The target is a PadR family transcriptional regulator from Microtetraspora, possibly a single domain of it.

Target sequence: MWEPKNLLSPCLLLLLGERPDHGYELVRRLRPLGIVDGDTSTVYRTLRSLERHGCLCSDWAPSGTGPARRVYRITAKGQAELLSWLGTLEETRRRLDYYMRRLAPLIENRRSHPDGV

Starting nanobody, numbered sequentially along the chain: QVQLVESGGGLVQAGGSLRLSCAASGRTFSIKVMGWFRQAPGKEREIVGAIVVKIDKSYYADSVRGRVTISRDYAQNTVYLQMNSLKPEDTAVYYCAAVTPSNSDDDDIPDTTVYWGQGTQVTVSS

This is the structural model for those sequences.
Amino acid sequence: MWEPKNLLSPCLLLLLGERPDHGYELVRRLRPLGIVDGDTSTVYRTLRSLERHGCLCSDWAPSGTGPARRVYRITAKGQAELLSWLGTLEETRRRLDYYMRRLAPLIENRRSHPDGV
Amino acid sequence: QVQLVESGGGLVQAGGSLRLSCAASGRTFSIKVMGWFRQAPGKEREIVGAIVVKIDKSYYADSVRGRVTISRDYAQNTVYLQMNSLKPEDTAVYYCAAVTPSNSDDDDIPDTTVYWGQGTQVTVSS
Repeated sequence: MWEPKNLLSPCLLLLLGERPDHGYELVRRLRPLGIVDGDTSTVYRTLRSLERHGCLCSDWAPSGTGPARRVYRITAKGQAELLSWLGTLEETRRRLDYYMRRLAPLIENRRSHPDGV
Repeated sequence: QVQLVESGGGLVQAGGSLRLSCAASGRTFSIKVMGWFRQAPGKEREIVGAIVVKIDKSYYADSVRGRVTISRDYAQNTVYLQMNSLKPEDTAVYYCAAVTPSNSDDDDIPDTTVYWGQGTQVTVSS
């Protein structure tokens, strides 16, 4: 359990917690987070699921130069869910930090005999 | 089953301070996060701040950062929201929330349950 399952949902809640946005911009905003399942069709499916469960809501907004776009925003239920993920992620980070601190000596012990010494 | 009761709301002058309390009862050992939300007239409910119980760490919305503090009474299951330098835009109903694990088998449903208190009114006059 070193990586939480389905990181896409909490990442979308995070991005929408920062500001409301439409789906194609969310796909772009996900790229720096390195989400494996962040392709366009999966993102839109996940957005619809989060809305169906009451974690998001959406409305059509004018785009200025093209067809109206569906803009998503986080609900209070979605914010509560994001807070639960915050707790989970902090615990995982602390476990990973502990693991990494213990891993480093094992690697150095395997290199205890550098060539030329 | 978690029950939450807020108290401490009231009328206060701009620049003043107010301390809200949230008493939790029931299966309180399962609470992962306790938070404070607010809803101003004609607006949606928004987060004010939260505490992650297991690590005792607090997080705050930008709109209130530096003006509010969340603390816990470790002897009781009570969480406080200390609000300072209050502004008229802080006028809202303030809700306590508790986030607990869910026992749902459905992967499409969030794996937490959120309990809300009844709310306490805070009014900040100019």

All structures and binding outcomes here come from computational prediction, and none has been measured.

Should V52F/K57Q/Y59N, all in the binder's CDR2, bind worse than the starting design?

Result: Yes, it is predicted to bind worse. Originally, V52 rests on target L86 and G87, K57 forms a salt bridge with target E90, and Y59 touches L86 and hydrogen-bonds to E90. The variant has no reliable pose. Added bulk or lost charge could be responsible, and the start remains the current lead.

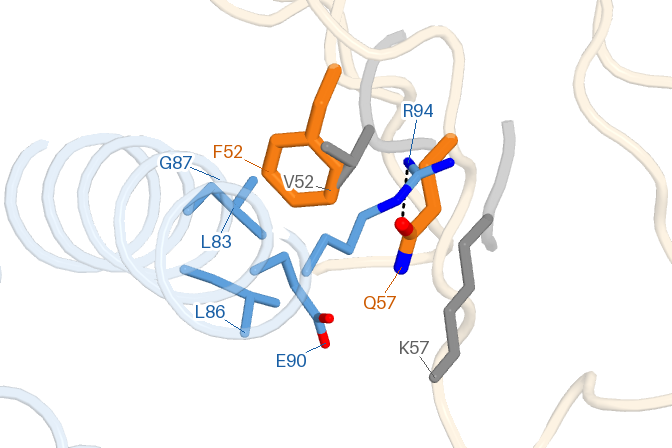
V52F and K57Q near target L86, G87 and E90, with old side chains gray, new ones orange and target residues blue. These views use one predicted model apiece and draw its polar contacts as dashes; the text follows the consensus of the predictions, so the two can differ.

Would A50R/D108E/D111E disrupt binding?

Result: Yes, predicted binding is badly disrupted, leaving no dependable pose. In CDR3, D108 only grazes target S49 and D111 has no lasting contact. A50 in CDR2 sits against target L83, where a long, charged arginine plausibly fits poorly, though this step cannot single it out.

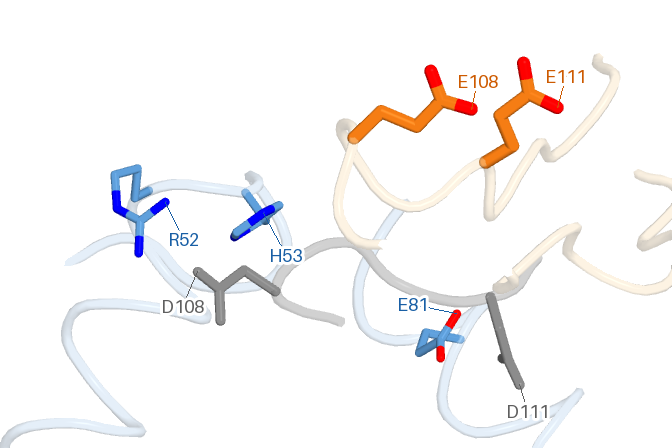
D108E and D111E overlaid near target R52, H53 and E81.

Does N103P gain or lose affinity?

Result: It gains predicted affinity and becomes the current lead. Neither residue at this CDR3 position touches the target steadily. Elsewhere, binder V33 gains contact with target S84, while binder F37 and A50 lose target L83. These contacts do not explain the gain, but proline restricts the backbone and may help shape the loop.

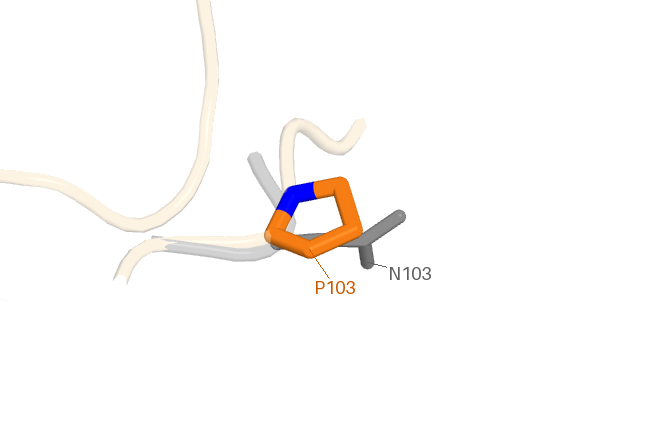
N103P in an overlay, with no target residue close enough to draw.

What happens to binding with K32R/D108N/P110M?

Result: It likely goes down. In CDR1, arginine loses the hydrogen bond K32 makes to target S84. In the current lead, D108 forms a salt bridge with target R45, which neutral asparagine gives up while bonding to target N6. P110 nestles against target L50, C55 and E81, whereas methionine lies on S84 and W85. Any of these changes could contribute.

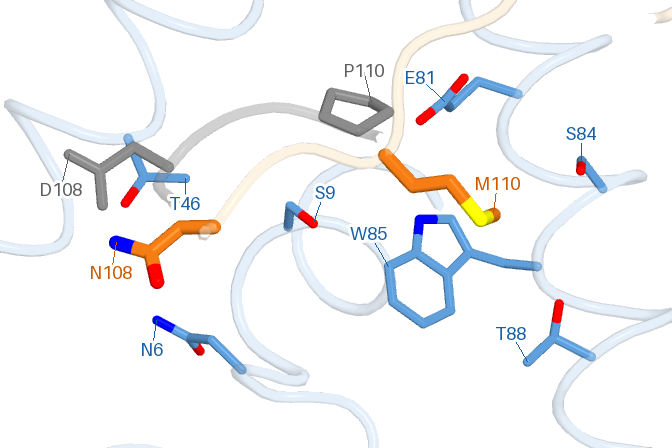
D108N and P110M near target N6, S9, S84 and W85.

Should V33Q/D106M/V114T bind worse than the current lead?

Result: Yes, far worse in the prediction, with no settled pose. V33 in CDR1 lies against target L83 and S84, and V114 in CDR3 against target K77, A80 and E81. Both become polar, which may suit these packing sites poorly. Methionine also cannot keep the salt bridge from binder D106 to target R52.

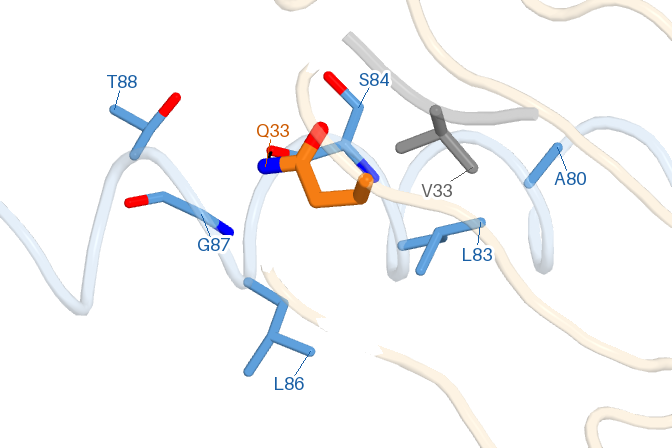
V33Q near target L83 and S84.

Would the CDR3 mutations D106L/T112N/T113I disrupt binding?

Result: Yes, predicted binding weakens. Leucine loses the salt bridge to target R52, and position 113 goes from slight contact to nothing steady. N112 hydrogen-bonds to target E81, as threonine does, and also to S84. However, the pose shifts, and binder D108 loses target S9 and R45. Extra hydrogen bonds at one position need not improve the whole interface.

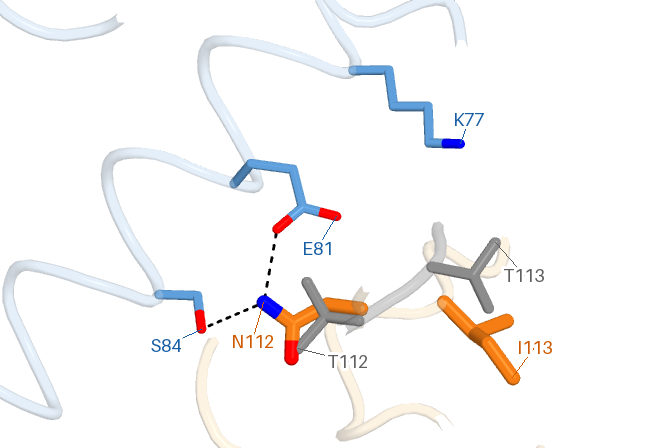
T112N and T113I near target K77, E81 and S84.

Does I55L gain or lose affinity?

Result: Neither; predicted affinity is about the same, and the current lead keeps I55. Both residues at this CDR2 position lean on target E90. They share size and hydrophobicity, so the branching seems to matter little.

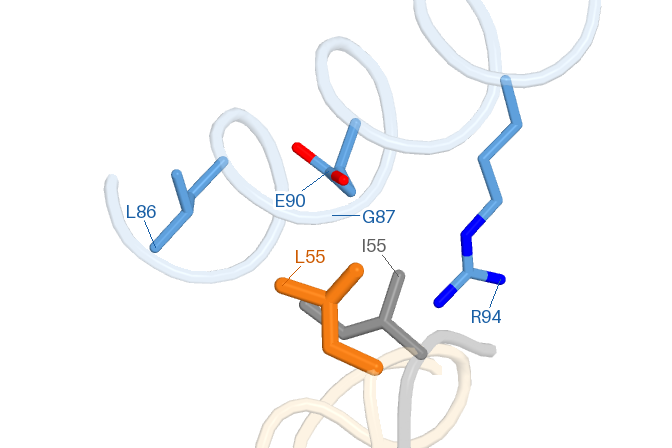
I55L near target E90 and R94.

What happens to binding with P110K?

Result: It likely goes down. Lysine leaves the CDR3 proline's place against target L50, C55 and E81, reaching target W85 and hydrogen-bonding to T88. Binder D108 also loses its salt bridge to target R45. In this loop, the new contacts apparently fail to repay the lost ones.

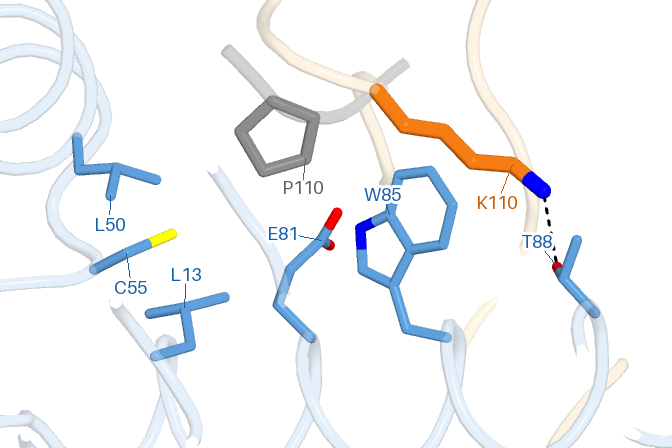
P110K among target L50, C55, E81, W85 and T88.

Should Y59M/D106N/T112K bind worse than the current lead?

Result: Yes, it is expected to bind worse. Methionine preserves the contact with target L86, but N106 loses the salt bridge to target R52. K112 lies against target E81 without threonine's hydrogen bond, and forms no salt bridge despite the opposite charges. The lost polar contacts may explain the decline.

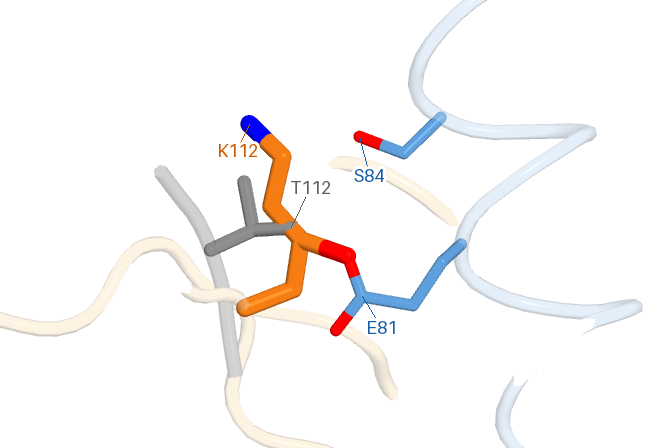
T112K near target E81 and S84.

Would Y59K/D108E/V114Y disrupt binding?

Result: Yes, severely in the model, which finds no convincing pose. Lysine puts a charge where tyrosine meets hydrophobic target L86. Glutamate lengthens the side chain that pairs with target R45, and Y114 may be too large for valine's place against target A80. Their effects cannot be separated.

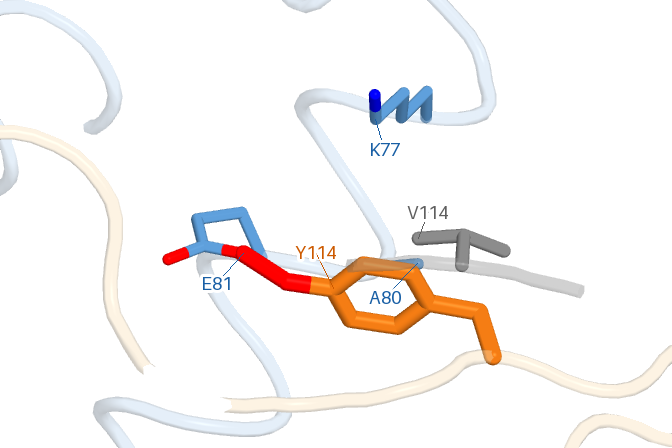
V114Y near target K77, A80 and E81.

Does Y59F/I109Y/V114N gain or lose affinity?

Result: It loses a great deal of predicted affinity, and its pose is uncertain. Y59F removes only a hydroxyl from the residue touching target L86. I109Y puts a large ring with a polar tip where CDR3 meets target S49 and H53, and V114N makes the contact with target A80 polar. All three replacements of V114 appear in far poorer variants, suggesting that valine suits this spot, although none is tested alone.

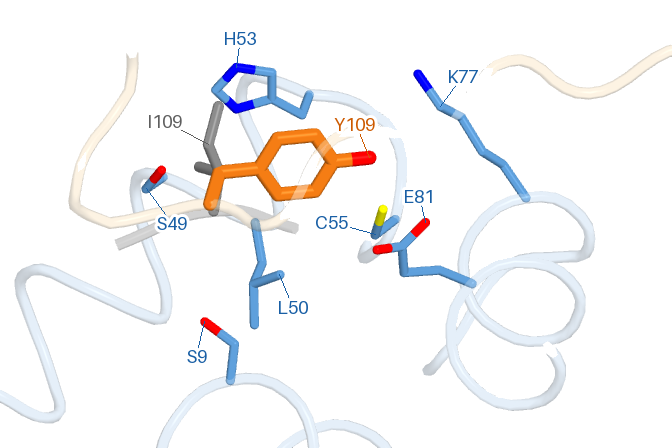
I109Y near target S49, L50, H53 and C55.

What happens to binding with K54Y/P110R/T113W?

Result: It likely drops sharply, and no trustworthy pose emerges. Tyrosine cannot keep the salt bridge from K54 in CDR2 to target E91. Arginine removes the proline that sits against target L50 and C55, and tryptophan adds bulk where T113 merely brushes target K77 and E81. Lost pairing and crowding are both possible causes.

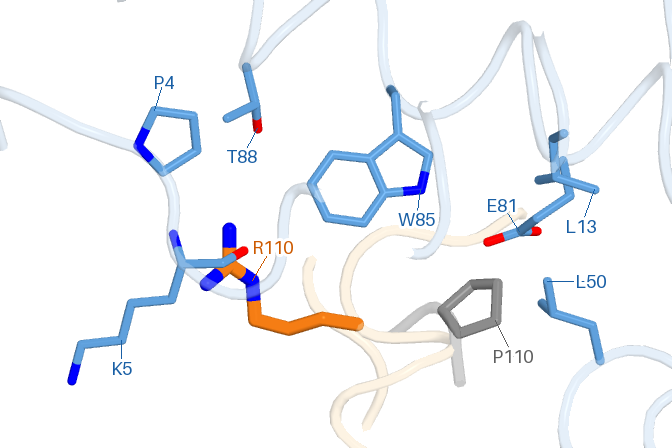
P110R near target L50, E81 and W85.

Should the CDR3 mutations D107P/I109F/T112I bind worse than the current lead?

Result: No, the variant is predicted to bind better and becomes the current lead. P107 gives up a backbone hydrogen bond to target N6. F109 spreads across target L50, H53, C55 and E81, covering the patch previously held by binder P110, which now meets target W85. I112 trades a hydrogen bond to E81 for packing against target K77, A80 and E81, and binder D111 gains a salt bridge to K77. Broader nonpolar packing probably helps, though no single mutation can take the credit.

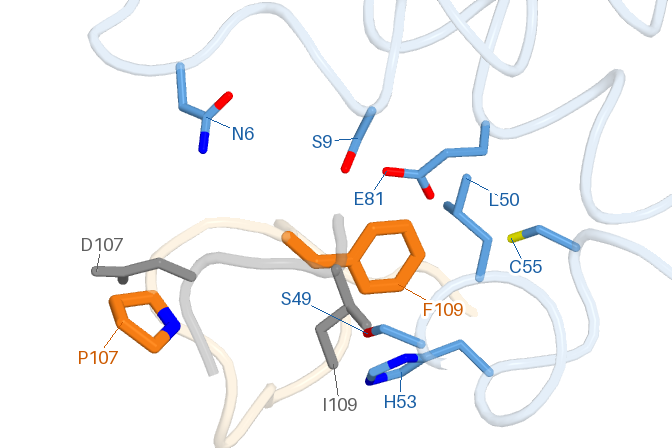
I109F and D107P near target N6, L50, H53, C55 and E81.

Would V52I/V99I/P110K disrupt binding?

Result: No, it enhances predicted binding, and all three mutations carry forward. Each isoleucine adds one carbon where valine hardly reaches the target: I52 in CDR2 settles on target G87, and I99 in CDR3 on target A80 and L83. K110 keeps proline's contact with target W85. P110K is unfavorable earlier, but with F109 covering target L50 and C55, it may now cost less. Whether lysine helps or is simply tolerated remains open.

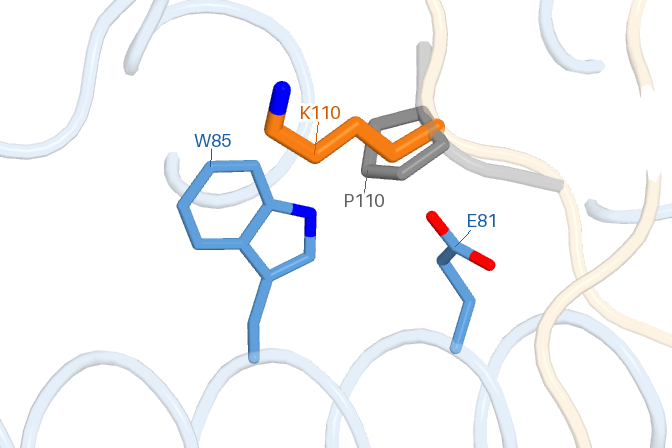
P110K near target E81 and W85.

Does K57I/F109W/D111N gain or lose affinity?

Result: It loses predicted affinity, so the current lead stays. W109 touches the same target residues as phenylalanine. I57 loses the salt bridge to target E90, and N111 the one to target K77. Both mutations also remove nearby like charges, but the lost pairings plausibly matter more.

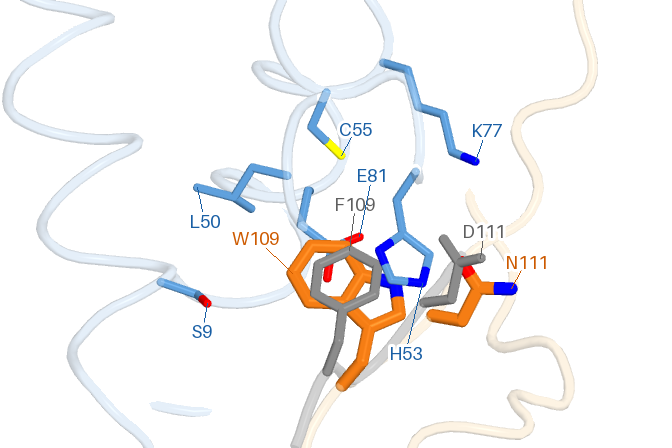
F109W and D111N near target L50, H53, K77 and E81.

The best design overall carries V52I/V99I/N103P/D107P/I109F/P110K/T112I. It is predicted to bind far better than the start, with moderate confidence in the modelled interface.

Final sequence: QVQLVESGGGLVQAGGSLRLSCAASGRTFSIKVMGWFRQAPGKEREIVGAIIVKIDKSYYADSVRGRVTISRDYAQNTVYLQMNSLKPEDTAVYYCAAITPSPSDDPDFKDITVYWGQGTQVTVSS

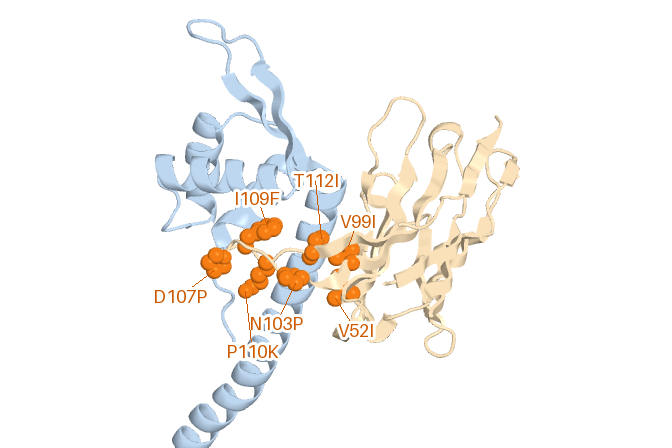
The final complex, with the target pale blue, the binder pale orange and side chains that differ from the start as orange spheres.

The predictions favor nonpolar coverage of the target helix running from A76 to G87. Binder V33, F37, I47, A50 and I99 surround target L83, while binder I52, Y59 and I112 cover target G87, L86 and A80, respectively. Phenylalanine at binder 109 suits the patch formed by target L50, H53 and C55, and proline at 103 helps without steady contact.

Around this packing, the predictions favor complementary charges: binder K54 with target E91, K57 with E90, D111 with K77, and a CDR3 aspartate with R52, which is D105 in the final design. Binder K32 adds hydrogen bonds to target S84 and T88.

They disfavor removing those charges, putting polar or bulky residues at binder 33, 50 or 114, and replacing P110 before another residue covers its patch. Most of these lessons come from combined mutations, so they are less certain for any one position.